User: The target is an RES domain-containing protein from a Chitinophagaceae bacterium, possibly just one domain of it: MIVVYRFAPIQFINDLSGKGAMLFGGRWNSIGLPAVYASYTISLALVELFIHKETYQDILANQLMEITIDDTISSTIENKKLKKHWQLDAQYSQLMGNDFLTNKSSLCLQVPSAIIEEENNIVLNPQHIDFSKRVRIKKVRSFSFDNRLFKNI

The starting design is a 64-residue minibinder: MDKLKEIVKILLELLKALINGKVDSKFVADLFERVEKIGPSAYKEISKVIRRWVKEDFKKQRKQ

Co-folded model of the target and the binder:
């Protein structure tokens, strides 16, 4: 059982389709491939949220998803095996993510964070045959952006 | 230094200051110095966030 975290706008808080990544692309997917991005910690999910939003007011319209995955990690990209400065080359990372998403042999891909190399994120494949039965939204909650966040993160 | 915790503190401090209208040049300079101490990858990405949000806040103040 793996627990991961994702912030999403209130209107999409129950949406695990990967449509956002499909429409706009991501670090590990090209446009046209659905993918769900999540983080192993709430703190890392917050950093990812802040990086993606154009305006700070949009941050307040997000809620926290706690996602459970009934699986083990069988596919991993290790930072030490990536070329130098891979964080600057989205086509390079997209090639590896696209392979994961199109071959559909595993549900989860563990990837290094481009911001903090010692940390990892996870990419979920919504087109994997086991996705709907193994991936669950366990909890959704409002997230307070006050001083108490430093103590819980 | 716990890099992740420091990044979160910086971003939450920035967010709170923007919401409360308490952002000035000394505050922003302080944030850039703190991010620079974390490392080059964090500096690159978090600096973009700081610049983007401060610039947008400046536009709002000019329209008011």
């Amino acid at each position: 059982m793996i627990v991961v975290y994702r912030f999403a706008p209130i209107q999409f808080i129950n949406d695990l389709s990967g449509k956002g990544a499909m429409l706009f692309g991501g670090r590990w997917n090209s446009i046209g491939l659905p993918a769900v991005y999540a983080s192993y910690t709430i703190s890392l999910a917050l950093v990812e949220l802040f990086i993606h939003k154009e305006t700070y007011q949009d941050i307040l319209a997000n809620q926290l998803m706690e996602i459970t995955i009934d699986d083990t990690i069988s596919s991993t990209i290790e930072n030490k095996k990536l070329k130098k400065h891979w964080q600057l080359d989205a086509q390079y990372s997209q090639l590896m993510g696209n392979d994961f998403l199109t071959n559909k042999s595993s549900l989860c891909l563990q990837v290094p964070s481009a911001i903090i190399e010692e940390e990892n994120n996870i990419v979920l494949n919504p087109q994997h045959i086991d996705f709907s039965k193994r991936v669950r939204i366990k909890k959704v909650r409002s997230f307070s952006f006050d001083n108490r966040l430093f103590k819980n993160i | 230094m716990d890099k992740l915790k420091e990044i979160v503190k910086i971003l939450l401090e920035l967010l709170k200051a923007l919401i409360n209208g308490k952002v000035d040049s000394k505050f922003v300079a302080d944030l850039f110095e703190r991010v620079e101490k974390i490392g080059p990858s964090a500096y690159k990405e978090i600096s973009k966030v700081i610049r983007r949000w401060v610039k947008e806040d400046f536009k709002k103040q000019r329209k008011q």

Where does it sit?

Model: All structures and binding effects here are computed predictions, not measurements. Binder helices 1 and 3 cover a largely helical site. Helix 1 lies against hydrophobic target residues including L44, V47, F50, Y56 and I116. Helix 3 meets the target's I51, its K53–T55 loop and L88. Each trial is compared with the template, the best design so far.

User: What does R52W do in binder helix 3?

Model: It ranks worse. Arginine hydrogen-bonds to the backbone of target F50, I51, K53 and E54, and rests against E54. Tryptophan lies against K53 and E54 without those bonds, which suggests that bulk cannot replace a donor able to reach the backbone carbonyls.

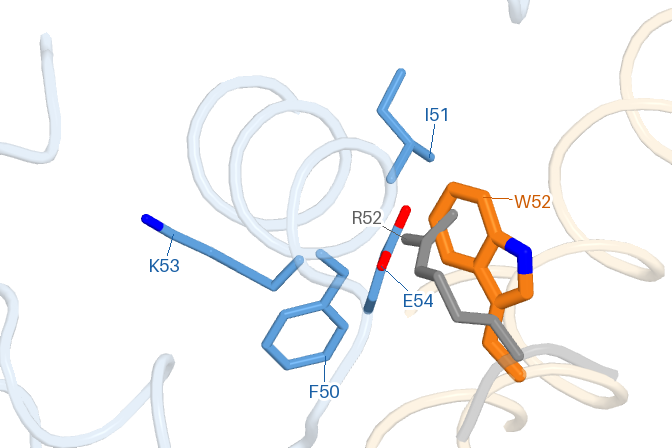
R52W beside target F50, I51, K53 and E54, with the old side chain gray, the new one orange and target residues blue. Only one of the repeated predictions is pictured each time, with dashes for its possible hydrogen bonds; only those that persist from model to model count as bonds in the text.

User: And R52P?

Model: Predicted binding is greatly reduced. Proline makes no lasting target contact, and binder D57 loses its hydrogen bond to target Y56. New bonds from binder L18 to target Y56 and binder W53 to target E54 do not compensate. Lacking a backbone NH, proline may also distort helix 3.

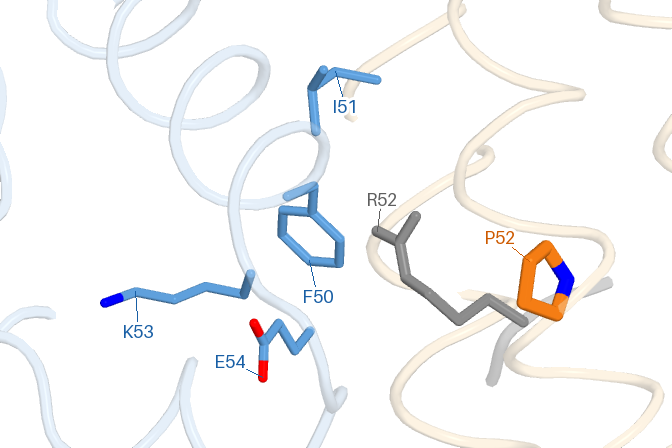
R52P with target F50, I51, K53 and E54.

User: How does K3W fare, near the start of helix 1?

Model: The modelled interface deteriorates. Lysine forms a salt bridge with target E118, whereas tryptophan only grazes E118 and I116. Binder L4 gains contact with target E119, but binder I7 and K44 lose their packing. A positive charge probably suits this acidic loop better than a large ring.

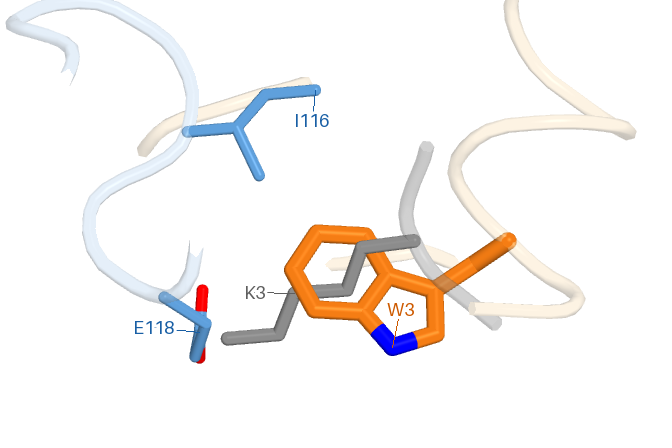
K3W beside target I116 and E118.

User: What about I46M in helix 3?

Model: This substitution is computed to be unfavorable. Isoleucine brushes target V47 and I51, and methionine brushes only I51. So small a change in contacts does not explain the result.

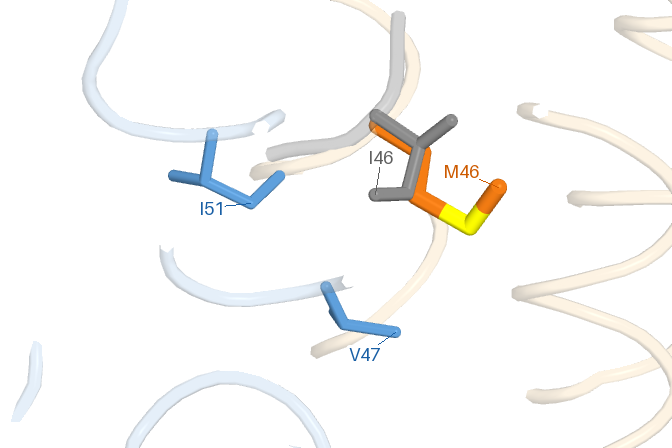
I46M near target V47 and I51.

User: What happens with V8M in helix 1?

Model: The variant is less likely to bind, by the model. Valine sits against target S43 and I153. Methionine keeps S43 but trades I153 for L46 and V47. The longer side chain may fit this space less well.

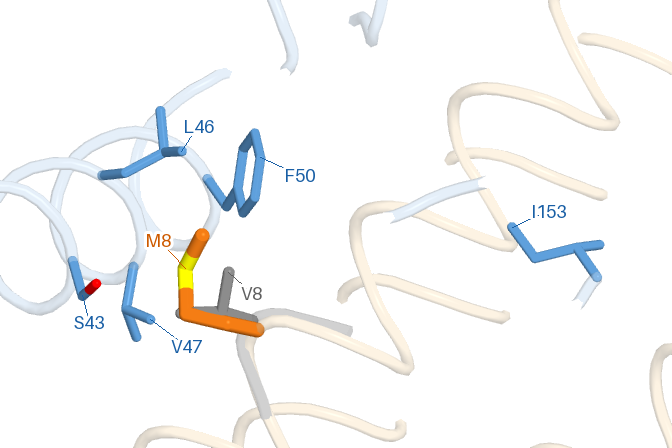
V8M among target S43, L46, V47, F50 and I153.

User: And K44R in helix 3?

Model: Predicted binding is improved, and K44R enters the template. Arginine keeps lysine's packing against target L88 and adds a hydrogen bond to the backbone of target A114. Its longer reach and broad guanidinium group may account for the gain.

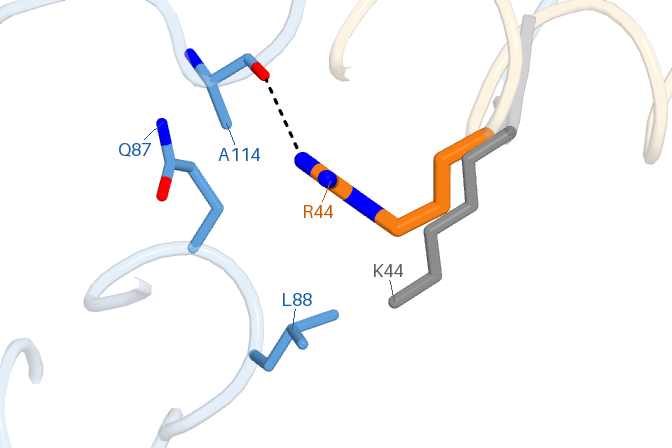
K44R with target Q87, L88 and A114.

User: What does S41N do, a turn earlier in that helix?

Model: It ranks better, making the template S41N/K44R. Serine only skims target Q87, A114 and I115, while asparagine settles against Q87 and I115. Binder I19 also gains contact with target L60. The somewhat larger polar side chain seems to close a gap.

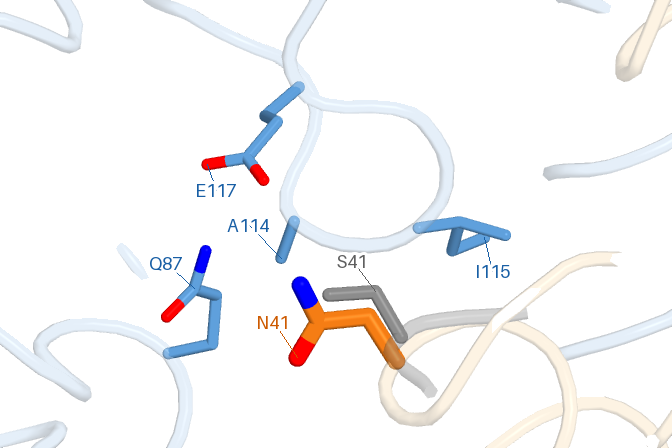
S41N beside target Q87, A114, I115 and E117.

User: How about L4N in helix 1?

Model: Predicted binding is reduced. Leucine contacts target S43, L44 and I116, and asparagine exchanges I116 for E119. Binder V8 gains packing, but binder L11, L15 and I19 lose contact with target V47, F50 and L60, respectively. A polar amide is probably a poor partner for the target's L44 and I116.

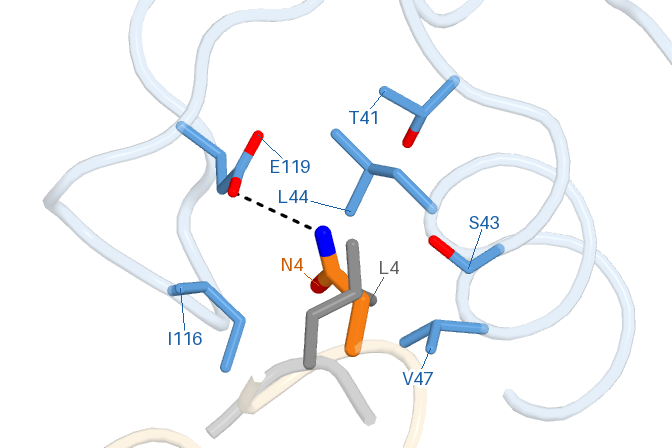
L4N among target T41, S43, L44, V47, I116 and E119.

User: Back at position 8, what does V8I give?

Model: It ranks worse. Like methionine, isoleucine keeps target S43 and reaches L46 and V47 at the expense of I153. Binder L11 and I19 lose packing, and binder K16 loses a hydrogen bond to target N147. Both larger residues fall behind valine, so extra bulk here may nudge helix 1 out of place.

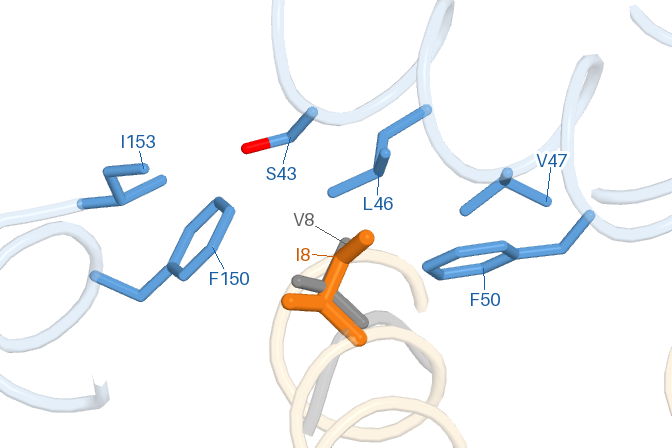
V8I with target S43, L46, V47, F50, F150 and I153.

User: And L11K, further along helix 1?

Model: The variant is far less likely to bind, by the model. Leucine lies against target V47 and F50. With lysine, the binder cannot be placed reliably, so its new contacts are unknown. The likely cause is the cost of burying a charge against a hydrophobic surface.

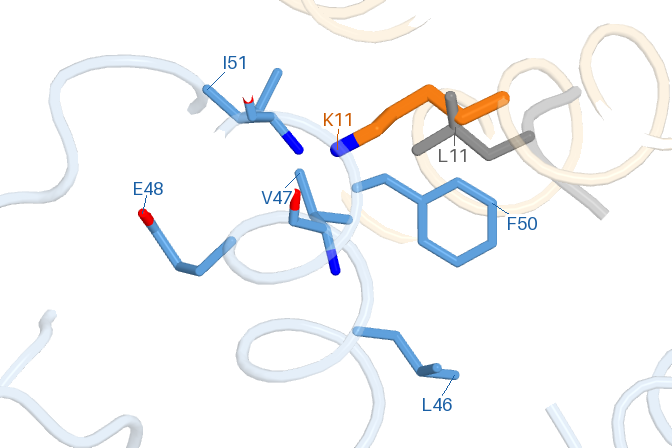
L11K overlaid on the template's pose, with target L46, V47, E48, F50 and I51.

User: What comes of R44L in helix 3?

Model: The modelled interface deteriorates, so R44 stays. Arginine rests against target L88, which leucine hardly reaches, and the bond from binder K16 to target N147 disappears. Arginine's bond to target A114 is not evident in this template, so length may matter more than that bond.

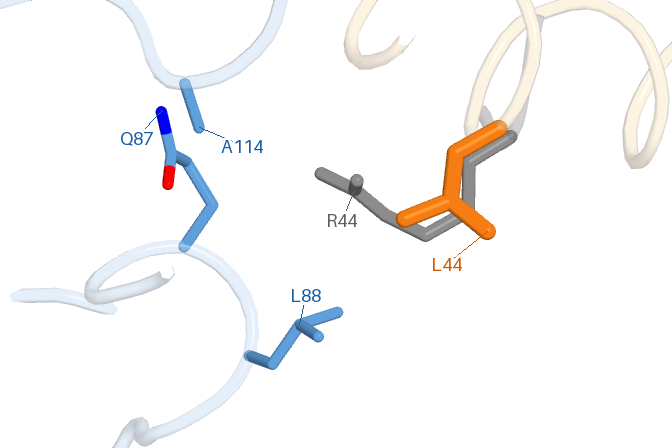
R44L near target Q87, L88 and A114.

User: How does R52K compare?

Model: Predicted binding is essentially unchanged, and the template keeps arginine. Lysine still lies against target E54 and bonds to the backbone of K53, though arginine's other backbone bonds go. So do the bonds from binder K16 to target N147 and binder W53 to target K53. Taken with tryptophan and proline, this suggests that a flexible, positive donor is enough here.

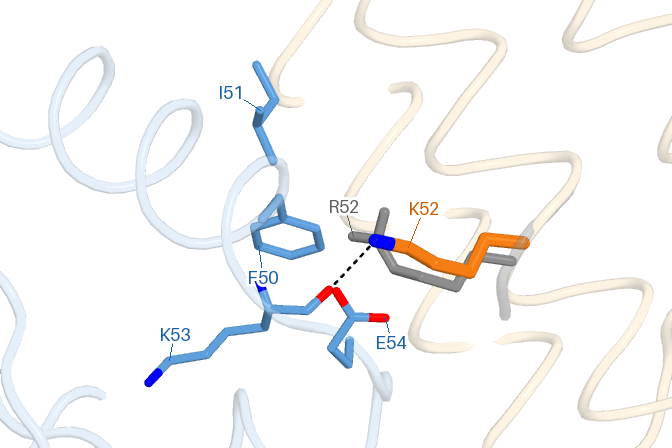
R52K beside target F50, I51, K53 and E54.

User: What about K3T in helix 1?

Model: It is computed to be unfavorable. Threonine preserves the contact lysine now makes with target I116, but loses the salt bridge to E118. Binder K5 and K16 also lose contact with target I153 and N147, respectively. Both uncharged replacements rank below lysine, which points to the charge pair.

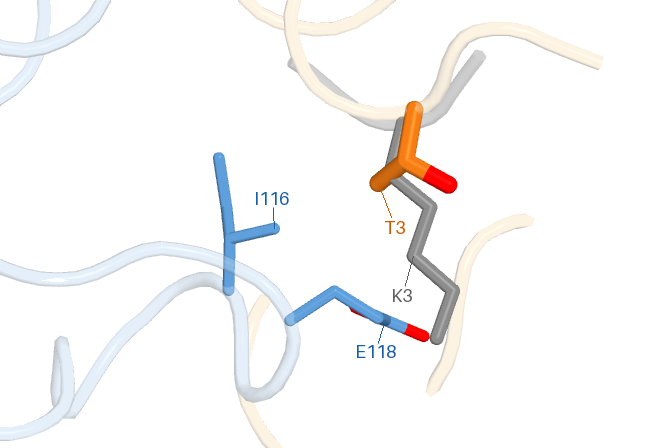
K3T with target I116 and E118.

User: What does W53L do in helix 3?

Model: The modelled interface improves, and W53L joins the template. Tryptophan contacts target F50, T55, Y56 and I59 and bonds to the backbone of K53 and E54. Leucine keeps only F50, T55 and I59. Binder D57 also loses its bond to target Y56, and binder V8 its contact with target I153.

In exchange, binder L15, I46 and V49 gain packing against target L60, I115 and F50, respectively. The smaller side chain may let both helices seat more snugly, outweighing the lost hydrogen bonds.

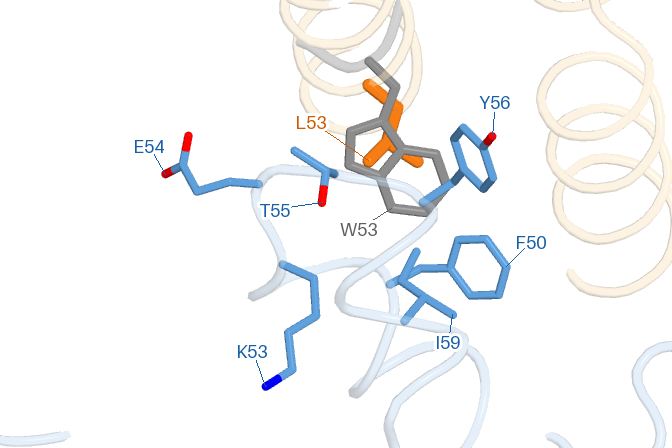
W53L among target F50, K53, E54, T55, Y56 and I59.

User: And K60Q, toward the end of helix 3?

Model: It ranks about the same and is not carried forward. Lysine only brushes target T55 and Q57, while glutamine hydrogen-bonds to Q57. A bond at the rim may gain little because water competes for the same groups.

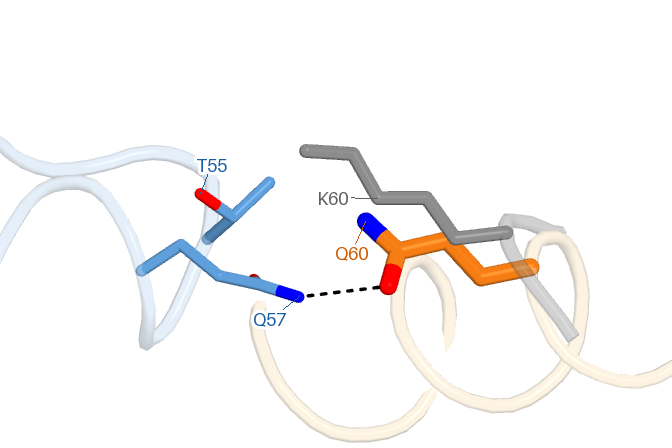
K60Q near target T55 and Q57.

User: What happens with K63A, near the binder's C-terminus?

Model: The substitution is computed to be about neutral, and K63 stays. Neither lysine nor alanine holds a contact with the target, consistent with a position outside the interface.

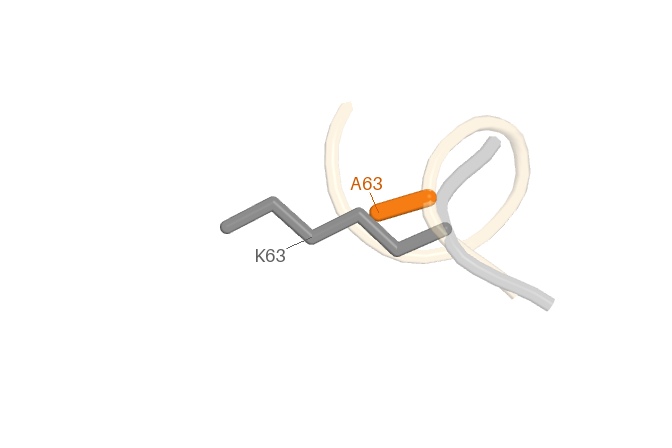
K63A, with no target residue close enough to draw.

User: How does I7V fare in helix 1?

Model: The variant is about as likely to bind, by the model, so I7 remains. Valine covers target V47 and I116 as isoleucine does, and a hydrogen bond appears between the backbones of binder A42 and target I115. Either branched hydrophobic residue seems adequate.

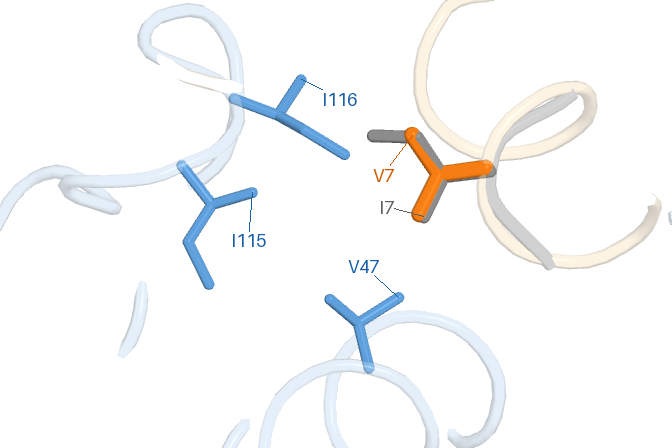
I7V beside target V47, I115 and I116.

User: And K60T in helix 3?

Model: Predicted binding is roughly unchanged, and the template keeps K60. Threonine gives up lysine's faint contact with target T55 and Q57, while binder E56 gains packing against T55. Together with K60Q, this suggests that position 60 contributes little.

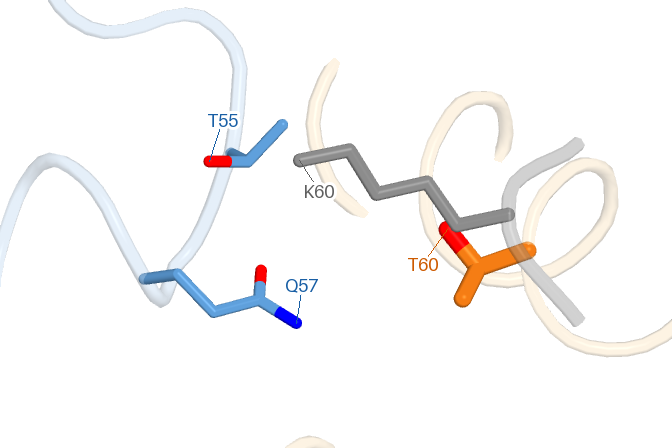
K60T with target T55 and Q57.

User: Which design is best overall?

Model: S41N/K44R/W53L ranks far better than the starting design, and its interface is predicted with confidence. Its sequence is: MDKLKEIVKILLELLKALINGKVDSKFVADLFERVEKIGPNAYREISKVIRRLVKEDFKKQRKQ

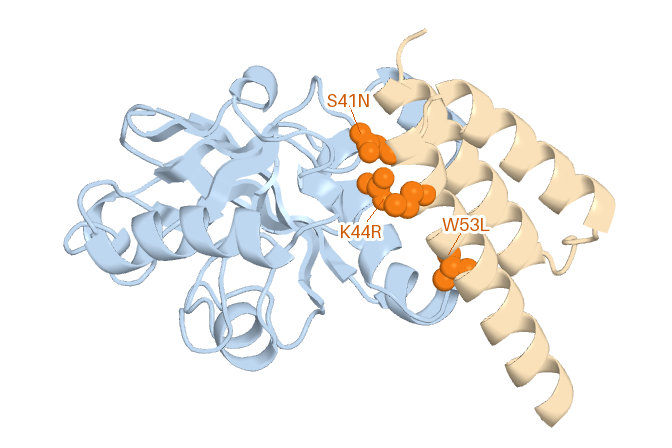
The final complex, with the target pale blue, the binder pale orange and the S41N/K44R/W53L side chains as orange spheres.

User: What does this target want from a binder?

Model: The predictions favor a hydrophobic face on helix 1. Binder L11 covers target V47 and F50, binder L4 meets target L44 and I116, and position 7 takes isoleucine or valine. Position 8 does best with the compact valine. Binder L12, L15, L18 and I19 extend this face toward target Y56, L60, F145 and F150, though no trial tests them. At its other end, binder K3 supplies a positive partner for target E118.

On helix 3, the predictions favor asparagine at 41 against target Q87 and I115, and arginine at 44 against target L88. Position 46 prefers isoleucine to methionine. Position 52 suits arginine or lysine, donating to the target backbone around K53. At binder position 53, leucine does better than tryptophan against target F50, T55 and I59. Binder positions 60 and 63 tolerate the substitutions tried.

By the model, the changes most worth avoiding are lysine at 11 and proline at 52, followed by a polar residue at 4, extra bulk at 8, tryptophan at 52 and loss of the positive charge at 3.